# Reading a nanobody interface with a bacterial PilZ domain-containing protein

The target is a bacterial PilZ domain-containing protein, or possibly one domain of it: MSLFGSKSAVEPDRRVGARRPANARGVVCAPGLETACLIVDLSDAGMKLRLDRGGALPREVVVVDVAAGVAYPATVVWQRGQEAGLRQTGAKSLRGLAPARLIPARDAWLRAGGR

The starting binder is a nanobody (VHH): QVQLQESGGGLVQPGGSLRLSCAASGFTFSSTSMYWVRQAPEKGLEWVSTIMSGDGMTYYKDSVKGRFTVSRDNAKNTLYLQMNSLKPEDAAQYYCAKGKNDYFNSPDDELIDIFRGQGTQVTVSS

The two are predicted to dock like this:
């Protein structure tokens, strides 16, 4: 039987070429960590980052999209050098009332020039 | 099952405008980020625009930024693309799309899987 058996048919070729949300300026936050990044891609379930600095990210982080004024609580799925892939659970606005757990992200947002 | 139906394509002159629509069903539209992609003859699929489900943040391919506007009406399960100042290079079959698989699985995933409709043709000629 062909290599196309039931397993290899799981990934139909409906993929879009290098999908880009225009490289959004971001900040990765965690206890003891606040570092600039680019959000090079973003979807409902995940994001890809390019970090300004190396070093392993903790498993749980918050990623701020500076222009959008939102925070993404996220889990690092993989990291290779300065690139990381994360699973995210939805944007939380940093404008208006923010939960206490997001105050460090809001502070980072403001330091990065967020409005 | 996921269904996406694009409409609103047609023939326009350079500098003209078109508004594309996409009727969606078979998934929770309001919680799903949506994309516009396009394909010119003998070309691969090209990403055009994204609108996120949360705060409705929008992103555009550089060559259409300022000319195209993506929007959504969650009450009508409909995605829109307003295309102004159309150029010959914008001529393509336009598809609305939603993601199926994302970049978060491995560092080698440079593409996303999508569901898309049959598309609607945009032709720009004098």
């Amino acid at each position: 039987m062909s290599l196309f058996g039931s397993k290899s048919a799981v990934e139909p070729d409906r993929r879009v070429g290098a999908r880009r949300p225009a490289n959004a300026r971001g900040v990765v936050c965690a206890p003891g960590l606040e570092t600039a990044c680019l959000i090079v891609d973003l979807s409902d379930a995940g994001m890809k980052l390019r970090l300004d600095r190396g070093g392993a990210l903790p498993r749980e982080v918050v990623v701020v999209d500076v222009a959008a004024g939102v925070a993404y609580p996220a889990t690092v799925v993989w990291q290779r050098g300065q690139e990381a892939g994360l699973r995210q659970t939805g944007a939380k606005s940093l404008r208006g009332l923010a939960p206490a757990r997001l105050i460090p992200a809001r502070d980072a947002w403001l330091r990065a020039g967020g409005r | 099952q996921v269904q996406l139906q694009e409409s609103g394509g047609g023939l326009v002159q350079p500098g003209g405008s078109l508004r594309l629509s996409c009727a969606a069903s078979g998934f929770t539209f309001s919680s799903t980020s949506m994309y516009w992609v396009r394909q010119a003859p003998e070309k691969g699929l090209e990403w055009v625009s994204t609108i996120m489900s949360g705060d409705g943040m929008t992103y555009y391919k550089d060559s259409v930024k300022g000319r195209f506007t993506v929007s959504r009406d969650n009450a009508k399960n409909t995605l829109y693309l307003q295309m102004n100042s159309l150029k010959p290079e914008d001529a393509a079959q336009y598809y609305c799309a939603k993601g199926k698989n994302d970049y978060f699985n491995s560092p080698d995933d440079e593409l996303i899987d999508i569901f898309r409709g049959q598309g609607t043709q945009v032709t720009v000629s004098s």

The target site includes a loop stretch from Arg14 to Asn23, where arginines mix with small nonpolar residues, and a segment from Asp41 to Lys48, where two strands are joined by a turn carrying Asp44. Nearby strands contribute Asp65, Val70, Trp78, Arg80 and Arg87, and a further loop supplies Ala91.

Residues are numbered sequentially along each chain rather than by an antibody scheme, and CDR1, CDR2 and CDR3 are the binder's variable loops. All structures and binding outcomes here come from computation rather than measurement. Each mutant is compared with its parent, the best design up to that point.

## 1. G99R

When you put G99R into the binder, predicted affinity for the target rises sharply. The starting design, with glycine at this CDR3 position, cannot be placed reliably on the target. In the mutant, Arg99 forms a salt bridge with target Asp41 and rests against target Ser43. A long, positive side chain reaching an acidic partner probably anchors the loop. This mutant becomes the parent.

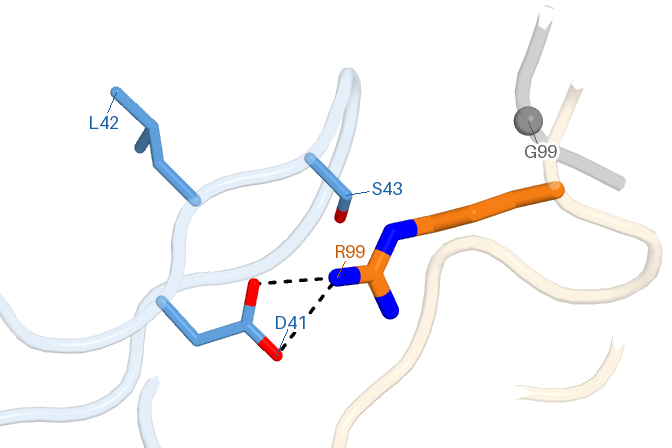
G99R is shown with the old residue in gray, the new side chain in orange, and target Asp41, Leu42 and Ser43 in blue. Each close-up shows one of several predicted models, with close polar atoms joined by dashes; the discussion ignores those that don't recur across predictions.

## 2. Y59W

When Y59W is applied, binding is predicted to weaken. In CDR2, Tyr59 lies against target Ala22, Ala24 and Leu42 and hydrogen-bonds to target Asp65. Tryptophan keeps only the Leu42 contact. Although binder Met57 gains contact with target Val70, binder Trp47 and Thr50 lose their hydrogen bonds to the backbone of target Pro21. The larger ring, which lacks a hydroxyl, seems a poorer fit, and Tyr59 stays.

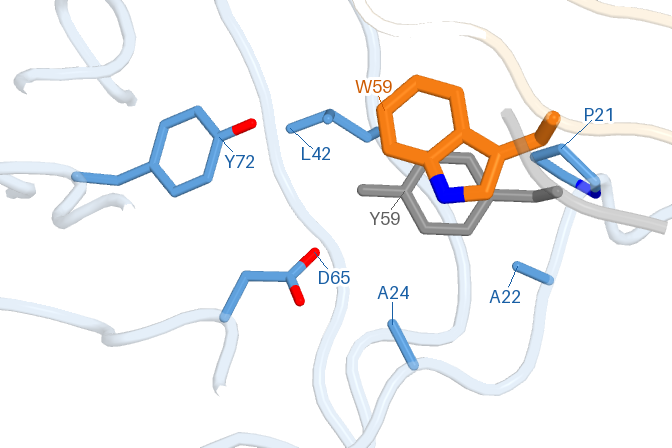
Y59W is shown with target Pro21, Ala22, Ala24, Leu42 and Asp65.

## 3. R99H

Within the binder, the R99H change greatly decreases predicted affinity. The parent's Arg99 engages target Asp41 and Ser43, whereas the histidine mutant has no dependable binding arrangement. Histidine is shorter and mostly uncharged at neutral pH, so, like glycine, it probably cannot supply the salt bridge. Arg99 is kept.

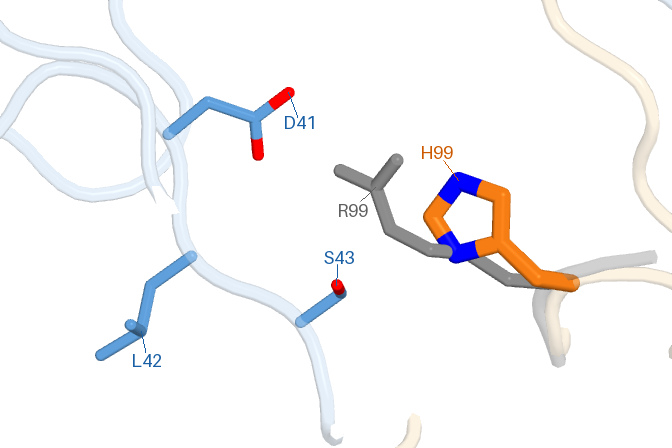
R99H is laid onto the parent's pose beside target Asp41, Leu42 and Ser43.

## 4. Y59G

With Y59G installed, the nanobody is expected to be an inferior binder. Glycine makes no lasting contact, giving up both the tyrosine's nonpolar contacts and its bond to target Asp65. Binder Tyr35, Trp47 and Thr50 also lose hydrogen bonds to the target backbone. Together with Y59W, this suggests that tyrosine's particular shape helps seat the surrounding interface. The parent is unchanged.

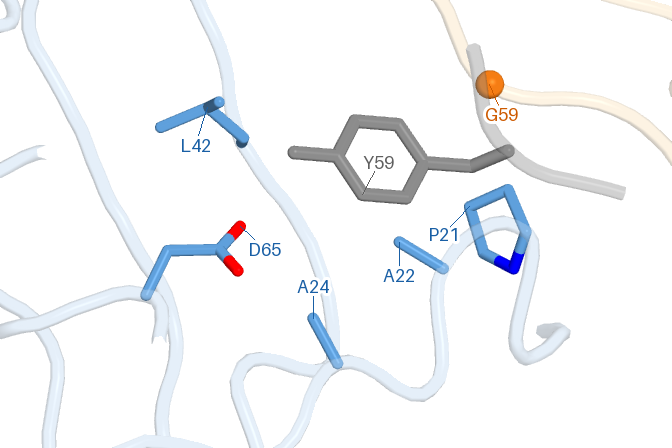
Y59G is shown with target Pro21, Ala22, Ala24, Leu42 and Asp65.

## 5. D113R

When you put D113R into the binder, computed affinity falls. Asp113 in CDR3 forms a salt bridge with target Arg15, and the mutation leaves positive charges side by side instead. Repulsion is a likely cause of the decline. Binder Trp47 also loses contact with target Ala18, and the Trp47 and Thr50 bonds to target Pro21 disappear. Asp113 stays.

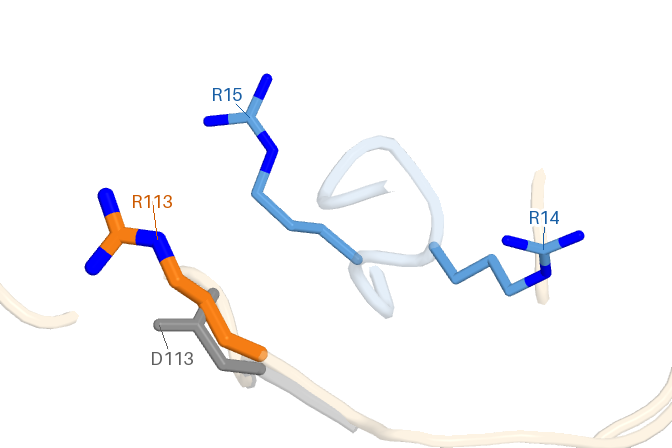
D113R is shown beside target Arg14 and Arg15.

## 6. F104L

When F104L is applied, modelled binding weakens. Phe104 in CDR3 nestles against target Asp41, Ser43, Gly46 and Met47, while its backbone hydrogen-bonds to target Trp78. Leucine only grazes target Val77 and Trp78. Hydrophobicity alone appears insufficient here, perhaps because a branched side chain cannot cover the surface that a flat ring does. Phe104 is retained.

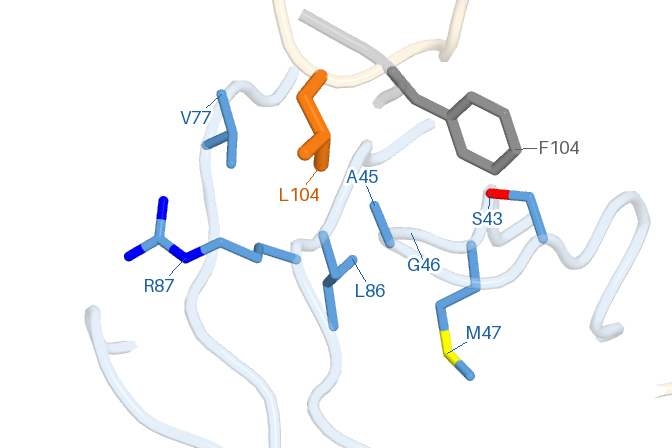
F104L is shown with target Ser43, Gly46, Met47 and Val77.

## 7. S33R

Within the binder, the S33R change causes a large drop in predicted affinity. Ser33 in CDR1 hydrogen-bonds to target Asp44 through both its backbone and its side chain. With arginine, the binder no longer docks convincingly. You might expect a positive charge to suit Asp44, but a position within serine's short reach may leave no room for arginine. The parent keeps Ser33.

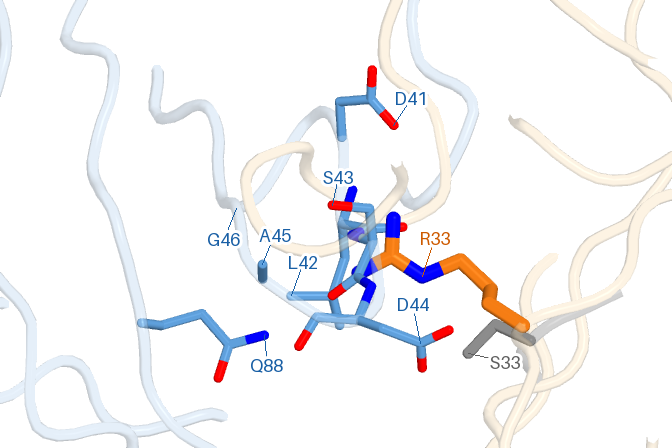
S33R is laid onto the parent's pose near target Asp41, Leu42, Ser43 and Asp44.

## 8. F104T

With F104T installed, the design is predicted to be a poorer binder. Threonine loses the ring's close fit and the backbone bond to target Trp78, making only glancing contact with target Met47, Trp78, Gly85 and Leu86. New interactions elsewhere, including a hydrogen bond from binder Tyr59 to target Tyr72, come with the loss of the bonds to target Pro21. As with leucine, the missing ring probably matters, and Phe104 stays.

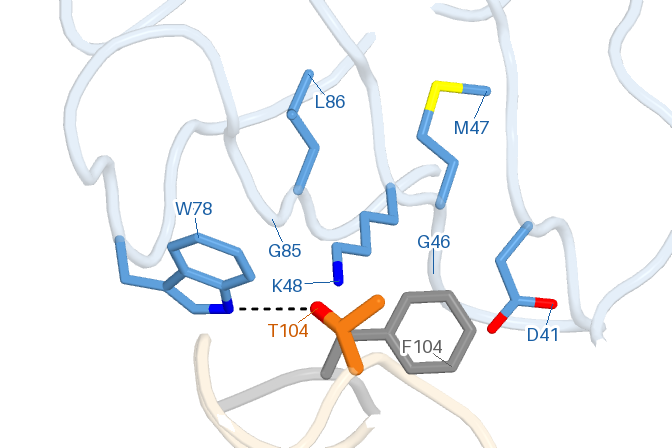
F104T is shown with target Asp41, Met47, Trp78, Gly85 and Leu86.

## 9. Y103E

When you put Y103E into the binder, predicted affinity rises. Tyr103 in CDR3 leans on target Ala45 and Arg87, whereas glutamate merely brushes Ala45. Binder Leu111 also loses contact with target Val16, so the contacts do not explain the gain. A negative charge near target Arg87 could be favorable, though no salt bridge appears. This mutant, carrying G99R and Y103E, becomes the parent.

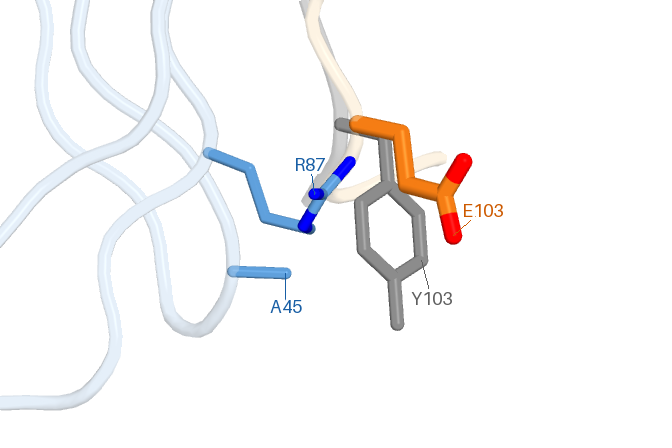
Y103E is shown with target Ala45 and Arg87.

## 10. L111E

When L111E is applied, binding is expected to persist about unchanged. Leu111 in CDR3 touches target Arg15 and Gly17. Glutamate stays against Arg15 and adds a salt bridge to it, but the Gly17 contact goes, as does a hydrogen bond from binder Asp62 to target Asn23. These gains and losses may cancel. The mutation is not carried forward.

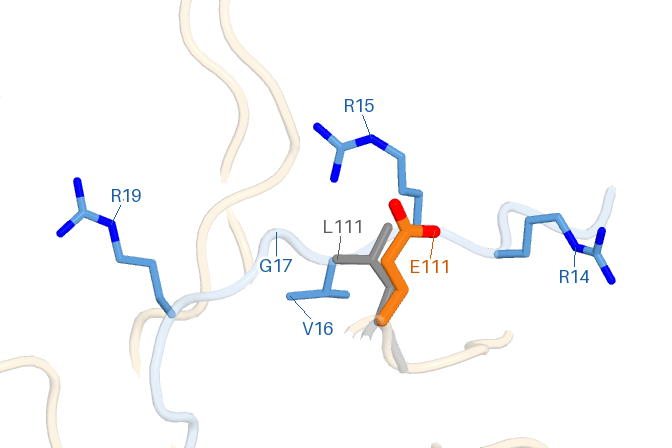
L111E is shown with target Arg14, Arg15, Val16, Gly17 and Arg19.

## 11. D55L

Within the binder, the D55L change increases predicted affinity. Both side chains at this CDR2 position meet target Ala91, but a methyl group offers a carboxylate no polar partner, so leucine is plausibly the better match.

Other contacts adjust too, and may contribute. Binder Met57 trades target Ala68 for Ala91, binder Asp113 settles against target Arg15, and binder Leu45 loses its interactions with target Arg14 and Gly17. D55L joins G99R and Y103E in the parent.

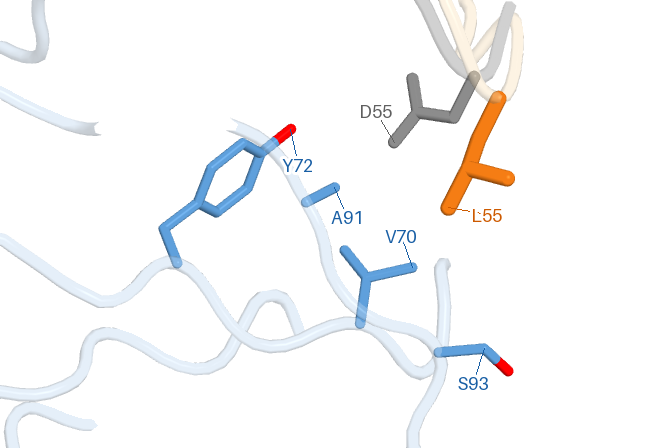
D55L is shown with target Val70, Tyr72, Ala91 and Ser93.

## 12. S33Y

With S33Y installed, the nanobody is predicted to be a far inferior binder. Tyrosine spreads across target Leu42, Ser43 and Asp44 but forfeits serine's hydrogen bonds to Asp44. Binder Trp47 and Thr50 also lose their bonds to target Pro21. As with arginine, bulk seems to disrupt a close polar fit. Ser33 stays.

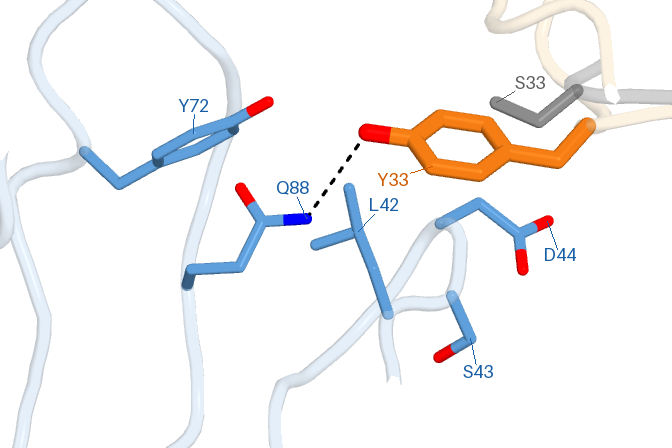
S33Y is shown with target Leu42, Ser43, Asp44, Tyr72 and Gln88.

## 13. S33M

When you put S33M into the binder, computed affinity falls. Methionine also lies along target Leu42, Ser43 and Asp44, keeping the backbone hydrogen bond to Asp44 but not the side-chain one. The binder shifts, gaining a salt bridge from its Glu110 to target Lys48 while losing bonds to the backbones of target Leu42 and Pro21. A flexible, neutral chain and the surviving backbone bond may explain why the penalty is milder than for arginine or tyrosine. The parent is unchanged.

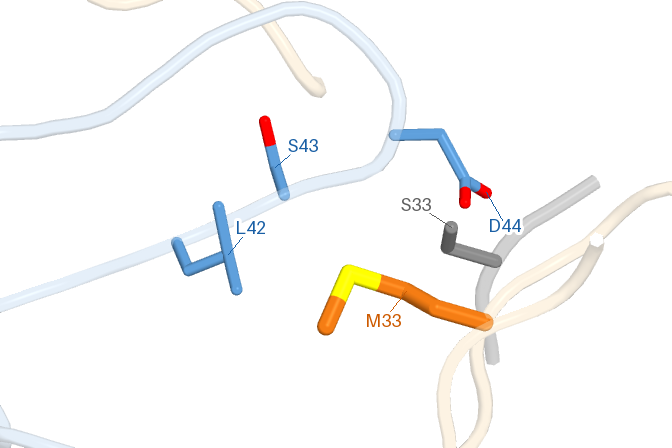
S33M is shown with target Leu42, Ser43 and Asp44.

## 14. L111E with Leu55 present

When L111E is applied to the current parent, predicted binding holds about level. Glutamate again keeps contact with target Arg15 and gives up Gly17, this time without forming a salt bridge, while binder Asp102 gains contact with target Ala45. Similar outcomes with and without the bridge suggest that it adds little. Leu111 stays.

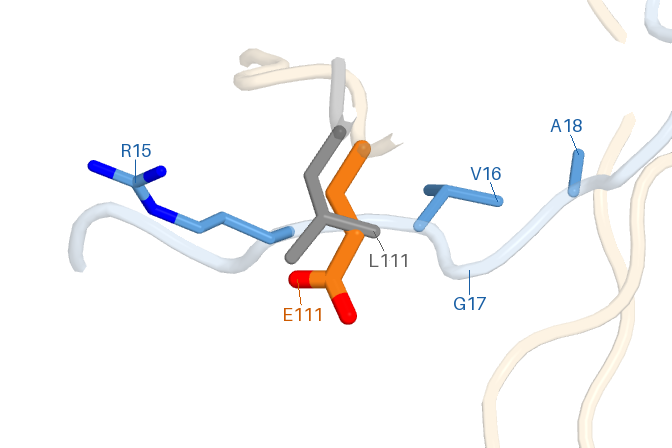
L111E is shown with target Arg15, Val16, Gly17 and Ala18.

## 15. M57P

Within the binder, the M57P change hardly alters predicted affinity. Met57 in CDR2 rests on target Val70 and Ala91, while proline only skims target Ala68, Val70 and Tyr72. The methionine contacts apparently contribute little, and the loop seems to tolerate proline's restricted backbone. The parent retains Met57.

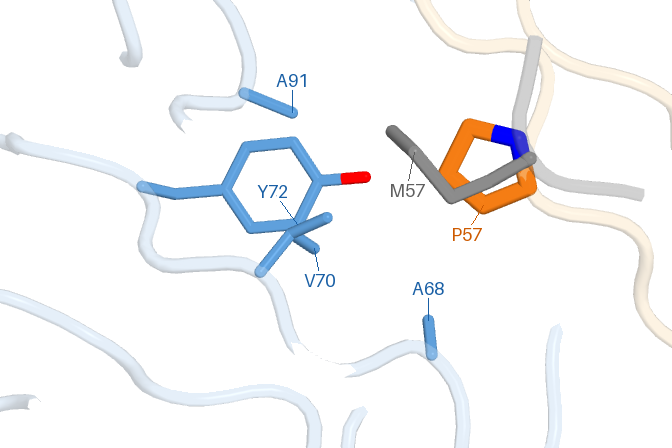
M57P is shown with target Ala68, Val70, Tyr72 and Ala91.

## 16. L111I

With L111I installed, the design is expected to be a roughly equivalent binder. Isoleucine keeps contact with target Arg15 but not Gly17. Elsewhere, binder Asp102 reaches target Ala45 and binder Ile112 loses contact with target Pro21. Since glutamate and isoleucine both serve, position 111 appears permissive. The mutation is not adopted.

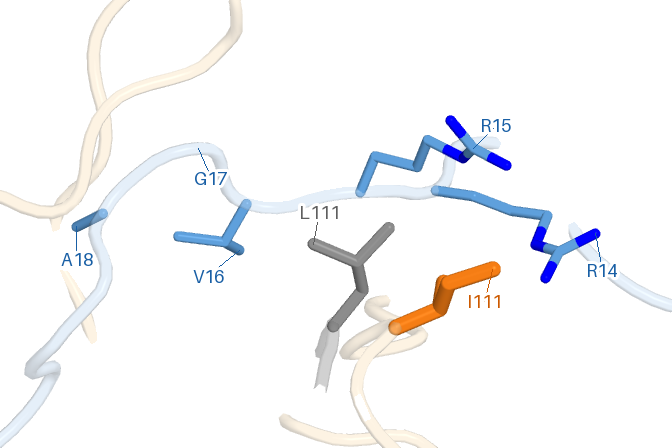
L111I is shown with target Arg14, Arg15, Val16, Gly17 and Ala18.

## 17. I112D

When you put I112D into the binder, predicted affinity roughly holds. Ile112 in CDR3 makes a backbone-to-backbone hydrogen bond with target Val16 and sits against target Ala18 and Pro21. Aspartate makes no persistent contact, and the binder shifts so that its Leu111 moves from target Arg15 to Pro21 and its Asp113 loses the salt bridge to Arg15.

The contacts do not explain why these losses cost so little. The result does hint that D113R suffers from more than a missing salt bridge. Ile112 stays.

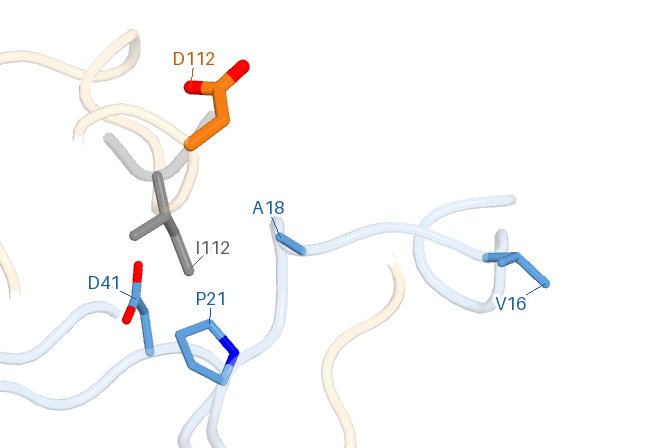
I112D is shown with target Val16, Ala18, Pro21 and Asp41.

## 18. F104G

When F104G is applied, binding is predicted to weaken. In this parent, Phe104 fits against target Asp41, Leu42, Ser43, Gly46, Met47 and Lys48, with its backbone bonded to target Trp78. Glycine maintains none of this, and nearby binder Asp102 loses its close fit against target Ser43 and its backbone bond with target Gly46. The ring probably both covers the target surface and supports its own loop, and it is kept.

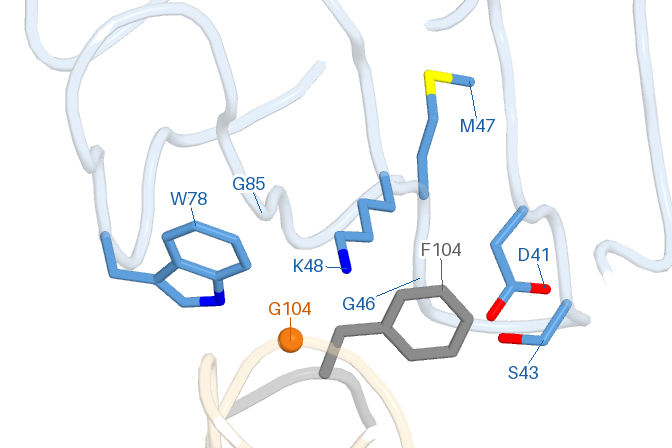
F104G is shown with target Asp41, Ser43, Gly46, Met47, Lys48 and Trp78.

## The final design

The best design in the series carries D55L, G99R and Y103E. It is predicted to bind far better than the start, with a confidently modelled interface.

Its sequence is: QVQLQESGGGLVQPGGSLRLSCAASGFTFSSTSMYWVRQAPEKGLEWVSTIMSGLGMTYYKDSVKGRFTVSRDNAKNTLYLQMNSLKPEDAAQYYCAKRKNDEFNSPDDELIDIFRGQGTQVTVSS

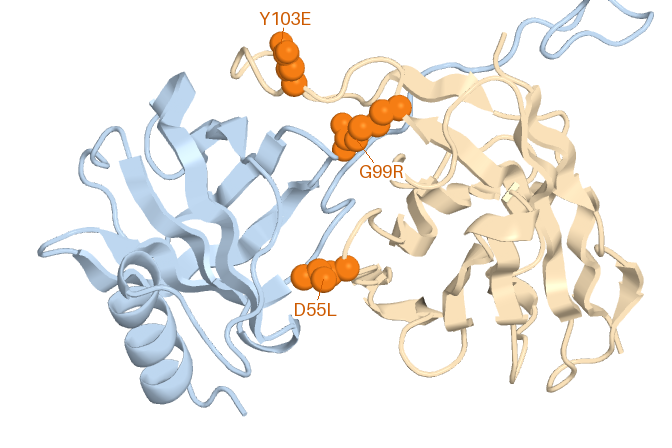
The whole final complex is shown with the target in pale blue, the binder in pale orange, and the side chains that differ from the start as orange spheres.

## What this target wants from a binder

The predictions favor a close match to the target segment from Asp41 to Lys48. On the binder, that means arginine at 99 to pair with target Asp41, a small hydrogen-bonding serine at 33 for target Asp44, and a phenylalanine ring at 104 to lie across the segment. Binder Tyr59 adds nonpolar contact and a hydrogen bond to target Asp65. The bonds from binder Trp47 and Thr50 to target Pro21 vanish in many poorer mutants, so they look worth preserving, although no mutation tests them directly.

The predictions also prefer leucine to aspartate at binder position 55, beside target Ala91, and glutamate to tyrosine at 103, for less certain reasons. Binder positions 57, 111 and 112 tolerate the substitutions tried, without gain.

For predicted affinity, the binder changes to avoid are bulk at 33, glycine or histidine at 99, loss of the ring at 104, tryptophan or glycine at 59, and a positive charge at 113 facing target Arg15.